# Fitting a nanobody to RaiA, swap by swap

We start with a nanobody that has no settled position on its target, the ribosome-associated translation inhibitor RaiA from Candidatus Uhrbacteria. Every structure and binding outcome here comes from computation, and none has been measured.

The target: MNILSTLATHMEMTEAIKNYVQEKLMSLEKFTERYSTCEVSAEVGKTSEHHQKGKIFRAEFMMTIPGVTLRAEAVEEDLYAAIDAAKDDLKRQLIEHKERLDERKG

The starting binder: QVQLVESGGGLVQAGGSLRLSCAASRSVSNIIDMGWYRQAPGKQRELVADISRSGSTYYADSVKGRFTIARDNAKNTAYLQMNSLKPEDTAVYYCNADLGRGGAGDLWGQGTQVTVSS

Folding the sequences together gives this model.
């Protein structure tokens, strides 16, 4: 897995946020080992500079593996919760993609 | 903090069954993933099965069709039903949970021994 970039929108990128994103993406590496290439870009932050109450934090992961690009996105009341939810969504898509490939083989 | 407690390991004859349980020591609302790993003597720890908060499951090819993972989100508990056990399944089985930011990342159980005799 190659993490190409991690960007922040409408907030400052901190080392804590960067490390958390990397930790959650690396937790998916075991599901990507079968692919010859795996490139991931991340974007995290607030949905607007005029932040309001509620679900104002967003995380997005874009993963490119052979033959497909997977896009996971979540919006939550807390940035780390958004990262967790987006990672869980990306994991689900990876598992579903593997199942589709296995069905084609047999 | 939160601890994982495994149970259900033991000695069983080949072809037999065991059910492992893994429970969080207290109620936690933010367990994202739960899974089972195993480590045989002299080998690296390997992923056996994993289940997401939404119920999506993953199985290693070596156990697919024989093992079933399930979770009870209300009890913060994961179960691994192991059927048609083989001597090759002999290992220490570890529970793992991915806790969100509030749970300080990954937790590991102490492990439970599973021994399958021929």
């Amino acid at each position: 897995m190659n993490i190409l970039s991690t960007l922040a929108t409408h907030m400052e990128m901190t080392e804590a946020i960067k490390n958390y994103v990397q930790e959650k993406l690396m937790s998916l590496e075991k599901f990507t080992e079968r692919y010859s290439t795996c490139e991931v870009s991340a974007e995290v932050g607030k949905t607007s500079e005029h932040h309001q109450k509620g679900k104002i934090f967003r995380a997005e992961f874009m993963m490119t593996i052979p033959g497909v690009t997977l896009r996971a996105e979540a919006v939550e009341e807390d940035l780390y919760a958004a990262i967790d939810a987006a990672k869980d969504d990306l994991k689900r898509q990876l598992i579903e993609h593997k199942e589709r490939l296995d069905e084609r083989k047999g | 903090q939160v601890q994982l407690v495994e149970s259900g390991g033991g000695l069983v004859q080949a072809g037999g069954s065991l059910r492992l349980s893994c429970a969080a020591s207290r109620s936690v609302s933010n367990i994202i993933d739960m899974g089972w790993y195993r480590q045989a003597p002299g080998k690296q720890r390997e992923l056996v099965a994993d289940i997401s908060r939404s119920g999506s499951t993953y199985y290693a090819d070596s156990v697919k069709g024989r093992f079933t993972i399930a979770r009870d989100n209300a009890k913060n508990t994961a179960y691994l039903q192991m059927n048609s056990l083989k001597p090759e399944d002999t290992a220490v089985y570890y529970c793992n949970a991915d806790l969100g930011r509030g749970g300080a990342g990954d937790l590991w159980g102490q492990g439970t021994q599973v021994t399958v005799s021929s």

Numbering runs sequentially along each chain and follows no antibody convention. Each round makes swaps in the best binder so far, which we call the template.

## Round 1: D50N

Adding D50N to the binder should make binding weaker. This CDR2 swap keeps aspartate's shape but removes its negative charge. The charge may matter, but without a reliable pose we cannot name its partner.

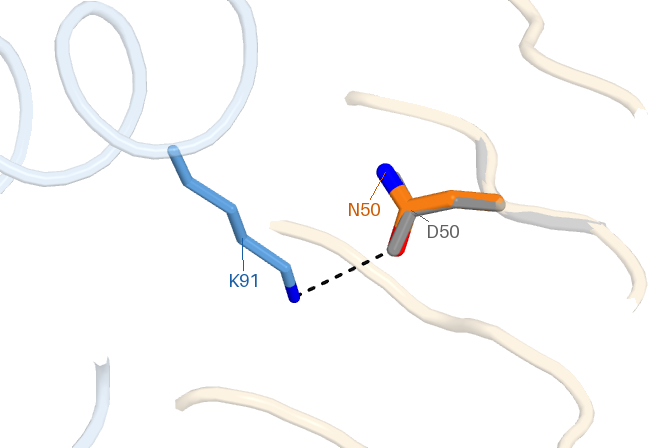
D50N near target K91, with the old binder laid onto the new pose, the old side chain gray, the new one orange and target residues blue. Each close-up shows one of several predicted models, with close polar atoms joined by dashes; a bond that most other predictions lack is treated as absent in the text.

## Round 2: D50Q/S52H

Against the target, D50Q/S52H is predicted to perform worse than the template. CDR2 trades an acid for a longer amide, and a small hydroxyl for a ring. Neither design docks convincingly, so contacts offer no explanation.

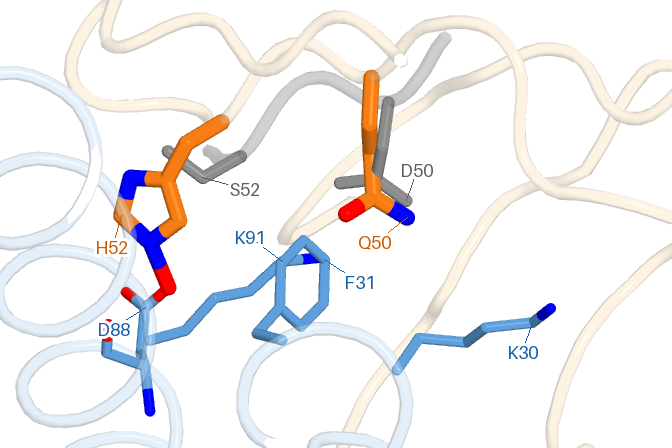
D50Q/S52H with target K30, F31, D88 and K91.

## Round 3: D33L

Modelling places D33L below the template. A hydrophobic side chain replaces an acid in CDR1, and the binder's placement stays uncertain.

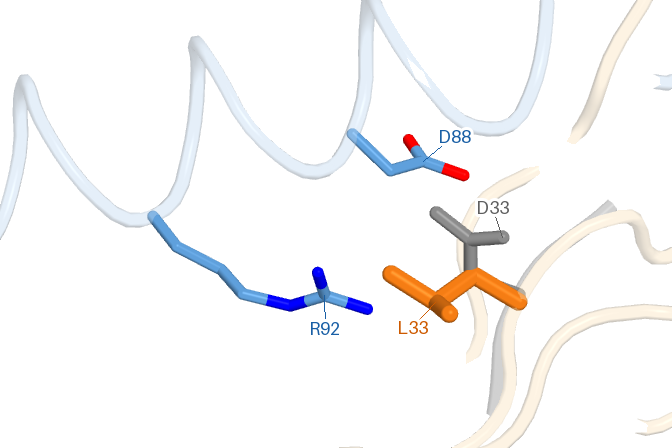
D33L near target D88 and R92, with the old binder laid onto the new pose.

## Round 4: D33Y

The predicted affinity of D33Y trails the template's. Tyrosine gives CDR1 a ring and a hydroxyl, but no dependable pose emerges. Like leucine, it gives up the charge, which may be their shared cost.

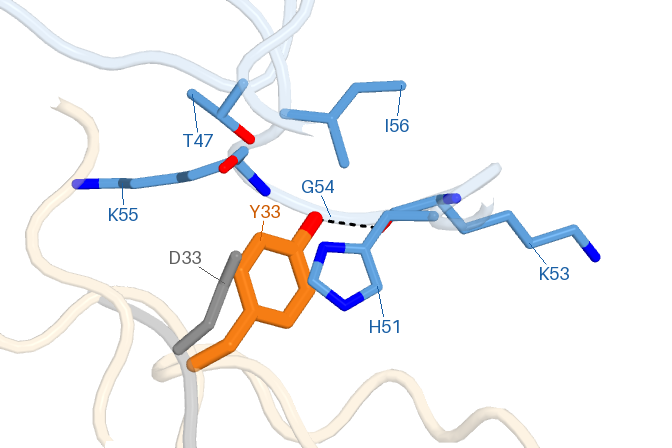
D33Y near target T47, H51, K53, G54, K55 and I56, with the old binder laid onto the new pose.

## Round 5: D50E

Introducing D50E should weaken binding. Glutamate keeps the charge in CDR2 but reaches farther, so length may matter too, though the pose remains unresolved. The starting design is still our template.

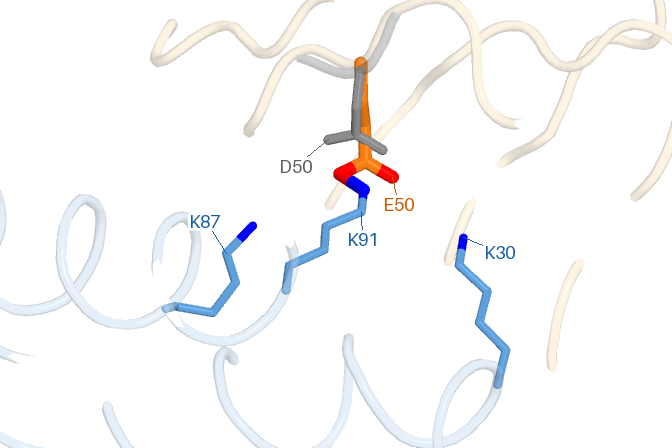
D50E near target K30, K87 and K91, with the old binder laid onto the new pose.

## Round 6: S56I/A104T

The S56I/A104T variant is predicted to perform far better than the template, and we carry both swaps forward. The binder now takes a definite position on the target's helices. In CDR2, I56 rests against target R92, while T104 in CDR3 just grazes target E23.

Arginine has a hydrocarbon stem beneath its charged tip, a plausible surface for isoleucine. Branched threonine might also steady its loop. Because the swaps arrive together, we cannot credit either alone.

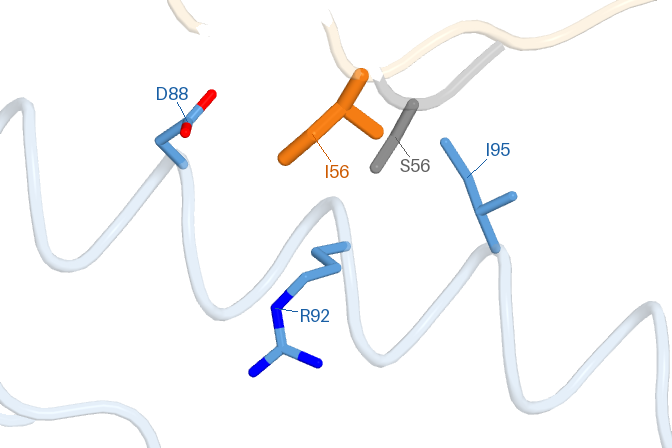
S56I with target D88, R92 and I95.

## Round 7: D33Y

Modelling puts D33Y far below the new template. This time we can see what CDR1 gives up: D33 forms salt bridges with target K87 and K91, despite lying near the like-charged target D88. With tyrosine, the defined pose disappears. The attraction to the lysines seems to outweigh that repulsion.

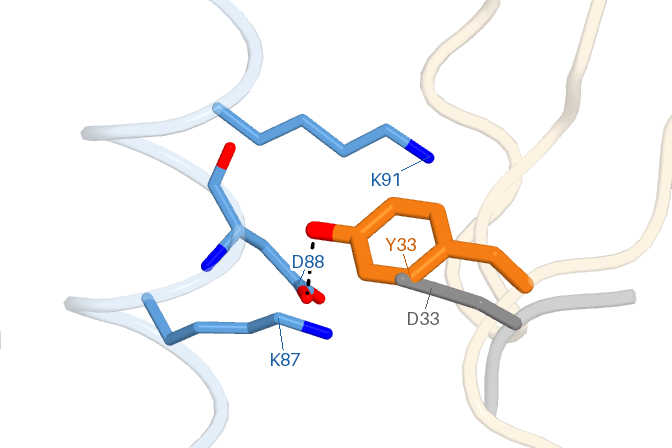
D33Y with target K87, D88 and K91.

## Round 8: G102I

The affinity expected from G102I falls far short of the template's. In CDR3, G102 hydrogen-bonds through its backbone to target Y20, whereas isoleucine finds no lasting contact. Backbone bonds also vanish from binder L99 to target K24, binder R101 to target D84, and binder G105 to target E23. Glycine probably permits a loop shape that a branched side chain cannot adopt.

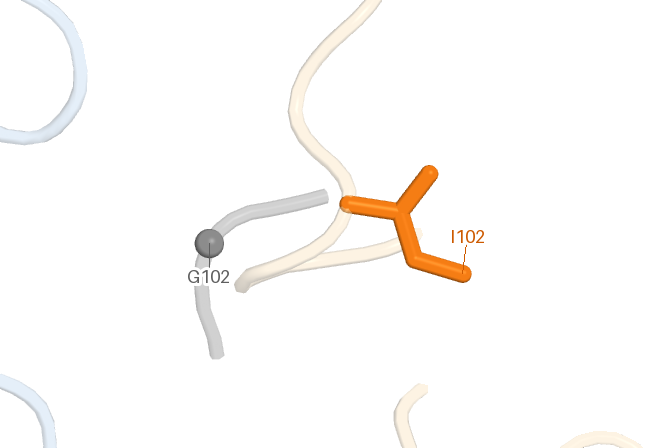
G102I, with the old binder laid onto the new pose and no target residue near enough to draw.

## Round 9: G100D/G103P

Adding G100D/G103P should make binding much weaker. Both CDR3 glycines touch the target lightly, G100 at Y20 and D84, and G103 at Y20, E23 and K24. The new D100 gains a hydrogen bond to target Y20 but brings its charge close to target D84, while P103 only brushes target E23.

Binder R101, G102 and G105 lose their backbone bonds to the target. Repulsion, proline's rigidity or both could be responsible.

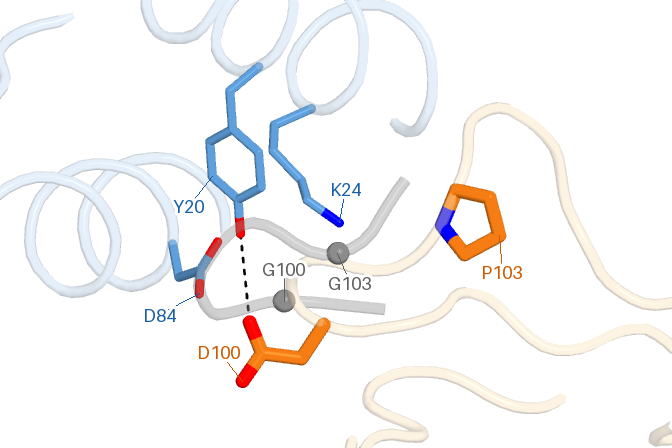
G100D/G103P with target Y20, K24 and D84.

## Round 10: S52L/T104D

Against the target, S52L/T104D is expected to do worse than the template. In CDR2, S52 skims target D88 and K91, whereas leucine nestles against target K91, R92 and I95. Binder I32 and D33 gain packing too. In CDR3, D104 loses threonine's light touch on target E23, perhaps because the acids repel.

Meanwhile, binder Y37 and D50 let go of target K30, and binder L99 loses its bond to target K24. The extra packing apparently fails to pay for these polar losses.

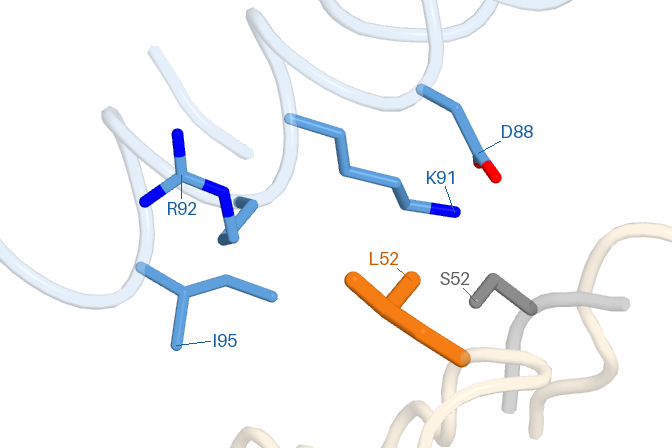
S52L with target D88, K91, R92 and I95.

## Round 11: G100E/T104I

The calculation ranks G100E/T104I far below the template. These CDR3 positions begin with faint contacts, G100 to target Y20 and D84, and T104 to target E23. Afterward, the binder has no reliable placement. An acid near target D84 is again a suspect, but so is losing threonine's hydroxyl.

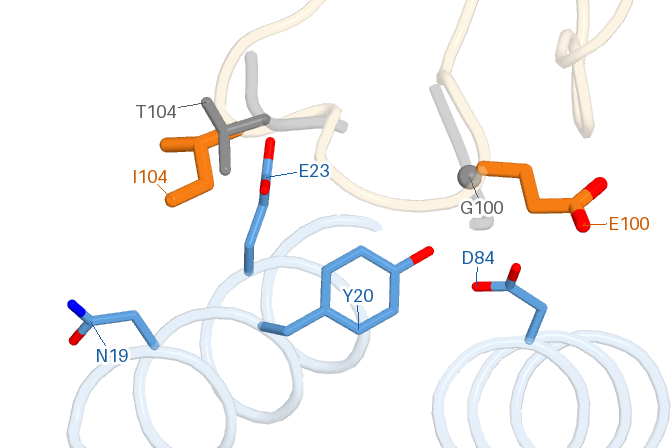
G100E/T104I with target N19, Y20, E23 and D84.

## Round 12: G100D/T104A

The computed affinity of G100D/T104A lags far behind the template's. The same light CDR3 contacts give way to an uncertain pose. Every variant with an acid at binder position 100 fares badly, suggesting repulsion or a need for glycine. Each carries another swap, however, so the return to alanine may contribute here.

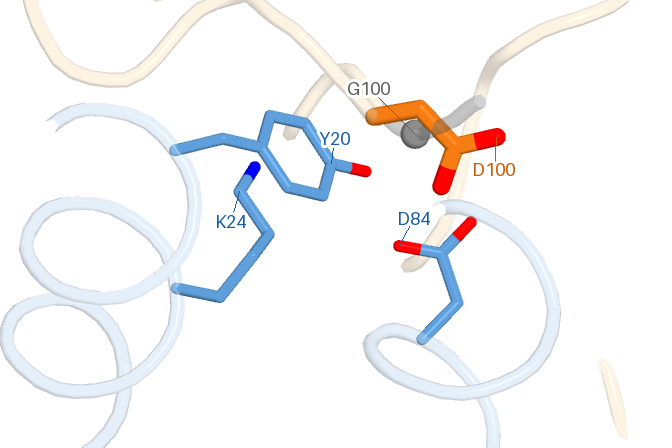
G100D near target Y20, K24 and D84, with the variant laid onto the earlier design's pose.

## Round 13: L99G

Putting L99G into the binder should weaken binding greatly. In CDR3, L99 bonds to target K24 through its backbone. Glycine has the same backbone atoms, yet holds no steady contact.

Binder I32 and R101 pick up packing, but the backbone bonds from binder R101, G102 and G105 disappear. Leucine may therefore help hold the loop in shape, while glycine leaves it too loose.

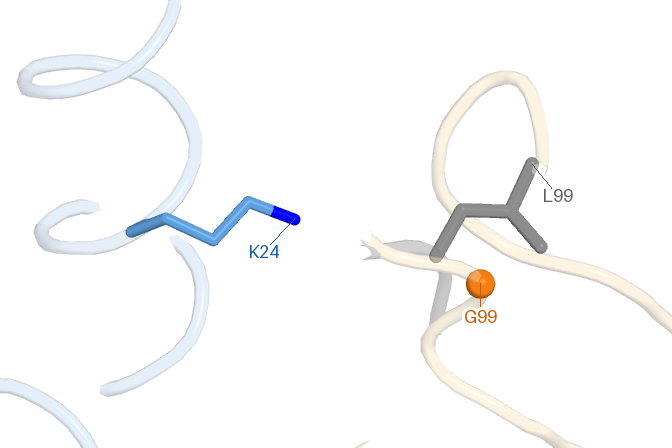
L99G with target K24.

## Round 14: D50S

The D50S variant is predicted to perform worse than the template. In CDR2, D50 makes salt bridges to target K30 and K91 and leans on target F31. Serine manages only a hydrogen bond to K91. Binder Y37 also loses target K30, binder Y58 loses target K98, and binder D98 ends up near the like-charged target E23. A neutral hydroxyl seems a poor substitute for an acid between lysines.

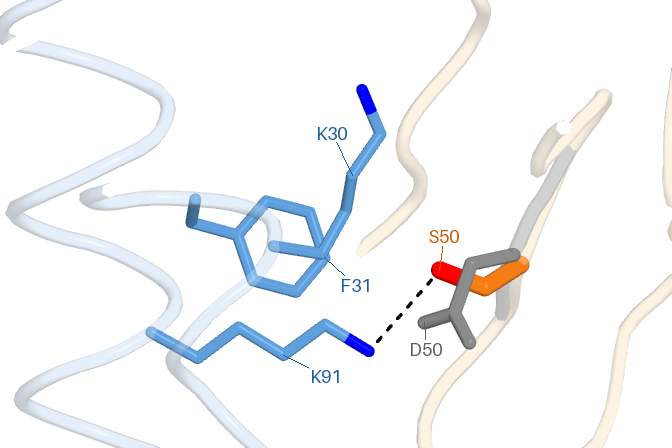
D50S with target K30, F31 and K91.

## Round 15: I56E

Modelling places I56E far below the template. In CDR2, isoleucine lies against target R92. Glutamate could in principle pair with that arginine, but the binder loses its defined pose instead. Hydrophobic contact may matter more here, and nearby target D88 could repel an acid.

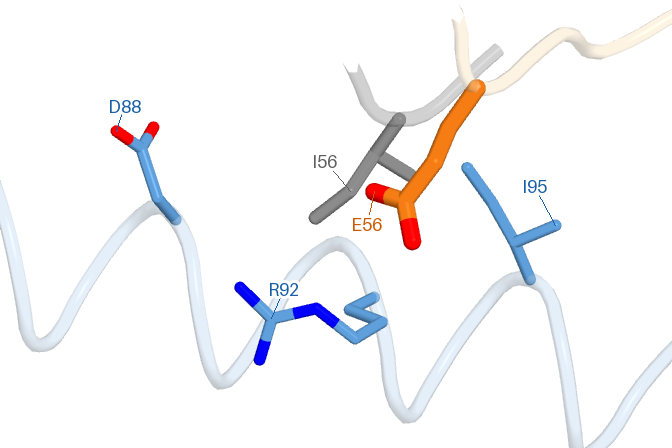
I56E with target D88, R92 and I95.

## Round 16: D98E

The predicted affinity of D98E exceeds the template's, so we carry it forward. In CDR3, D98 forms salt bridges with target K24 and K87. Glutamate keeps them and adds a hydrogen bond to target S27, while binder T104 settles more closely against target E23. The extra methylene plausibly lets the acid reach another partner without leaving the lysines.

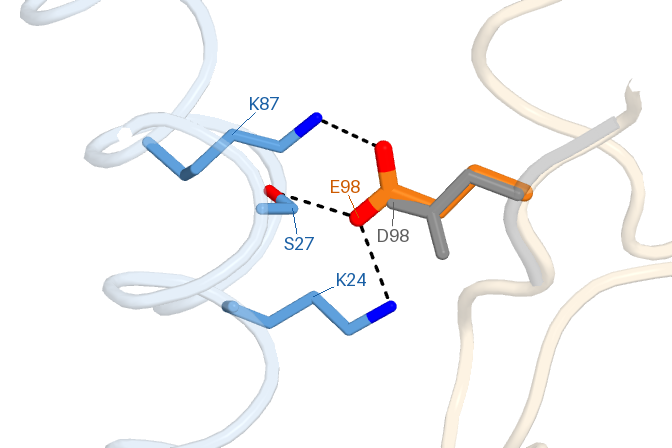
D98E with target K24, S27 and K87.

## Round 17: D33F/I56W

Adding D33F/I56W should make binding much weaker. Phenylalanine removes the CDR1 acid that pairs with target K87 and K91, and tryptophan puts a bulky ring in CDR2 where isoleucine meets target R92. No dependable pose remains. The lost charge fits the earlier swaps at position 33, but we cannot judge tryptophan separately.

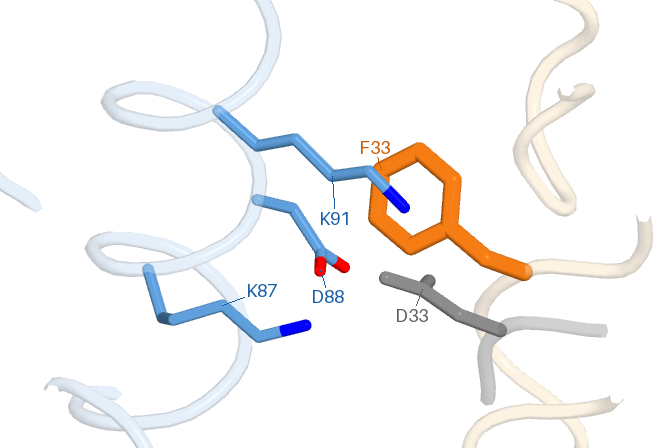
D33F with target K87, D88 and K91.

## The final design: S56I/D98E/A104T

Our best design carries S56I/D98E/A104T. It has a confidently modelled interface and is predicted to bind far better than the start.

Its sequence: QVQLVESGGGLVQAGGSLRLSCAASRSVSNIIDMGWYRQAPGKQRELVADISRSGITYYADSVKGRFTIARDNAKNTAYLQMNSLKPEDTAVYYCNAELGRGGTGDLWGQGTQVTVSS

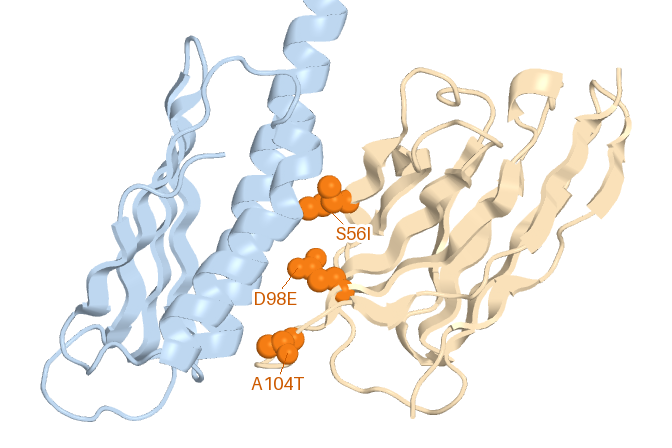
The final complex, with the target pale blue, the binder pale orange and the S56I/D98E/A104T side chains as orange spheres.

## What this target wants

The predictions favor well-placed acids facing RaiA's lysine-rich helices: binder D33 for target K87 and K91, binder D50 for target K30 and K91, and binder E98 for target K24, S27 and K87. Length appears to count. Glutamate is preferred at 98, while aspartate is preferred at 50, at least in the starting design.

They also favor hydrophobic I56 against target R92, together with T104 against target E23. Binder L47 and Y58 add packing around target F31, and binder Y37, S54 and D61 make polar links to target K30, D88 and K98 respectively, though no swap tests these supporting residues.

Finally, the predictions favor keeping L99 and the glycines of CDR3, a loop whose backbone bonds to target Y20, E23, K24 and D84. They argue against neutralizing binder positions 33 or 50, adding bulk at 102, or placing an acid at 56 and probably at 100. Extra packing is not favored when it comes at the expense of these salt bridges and backbone bonds.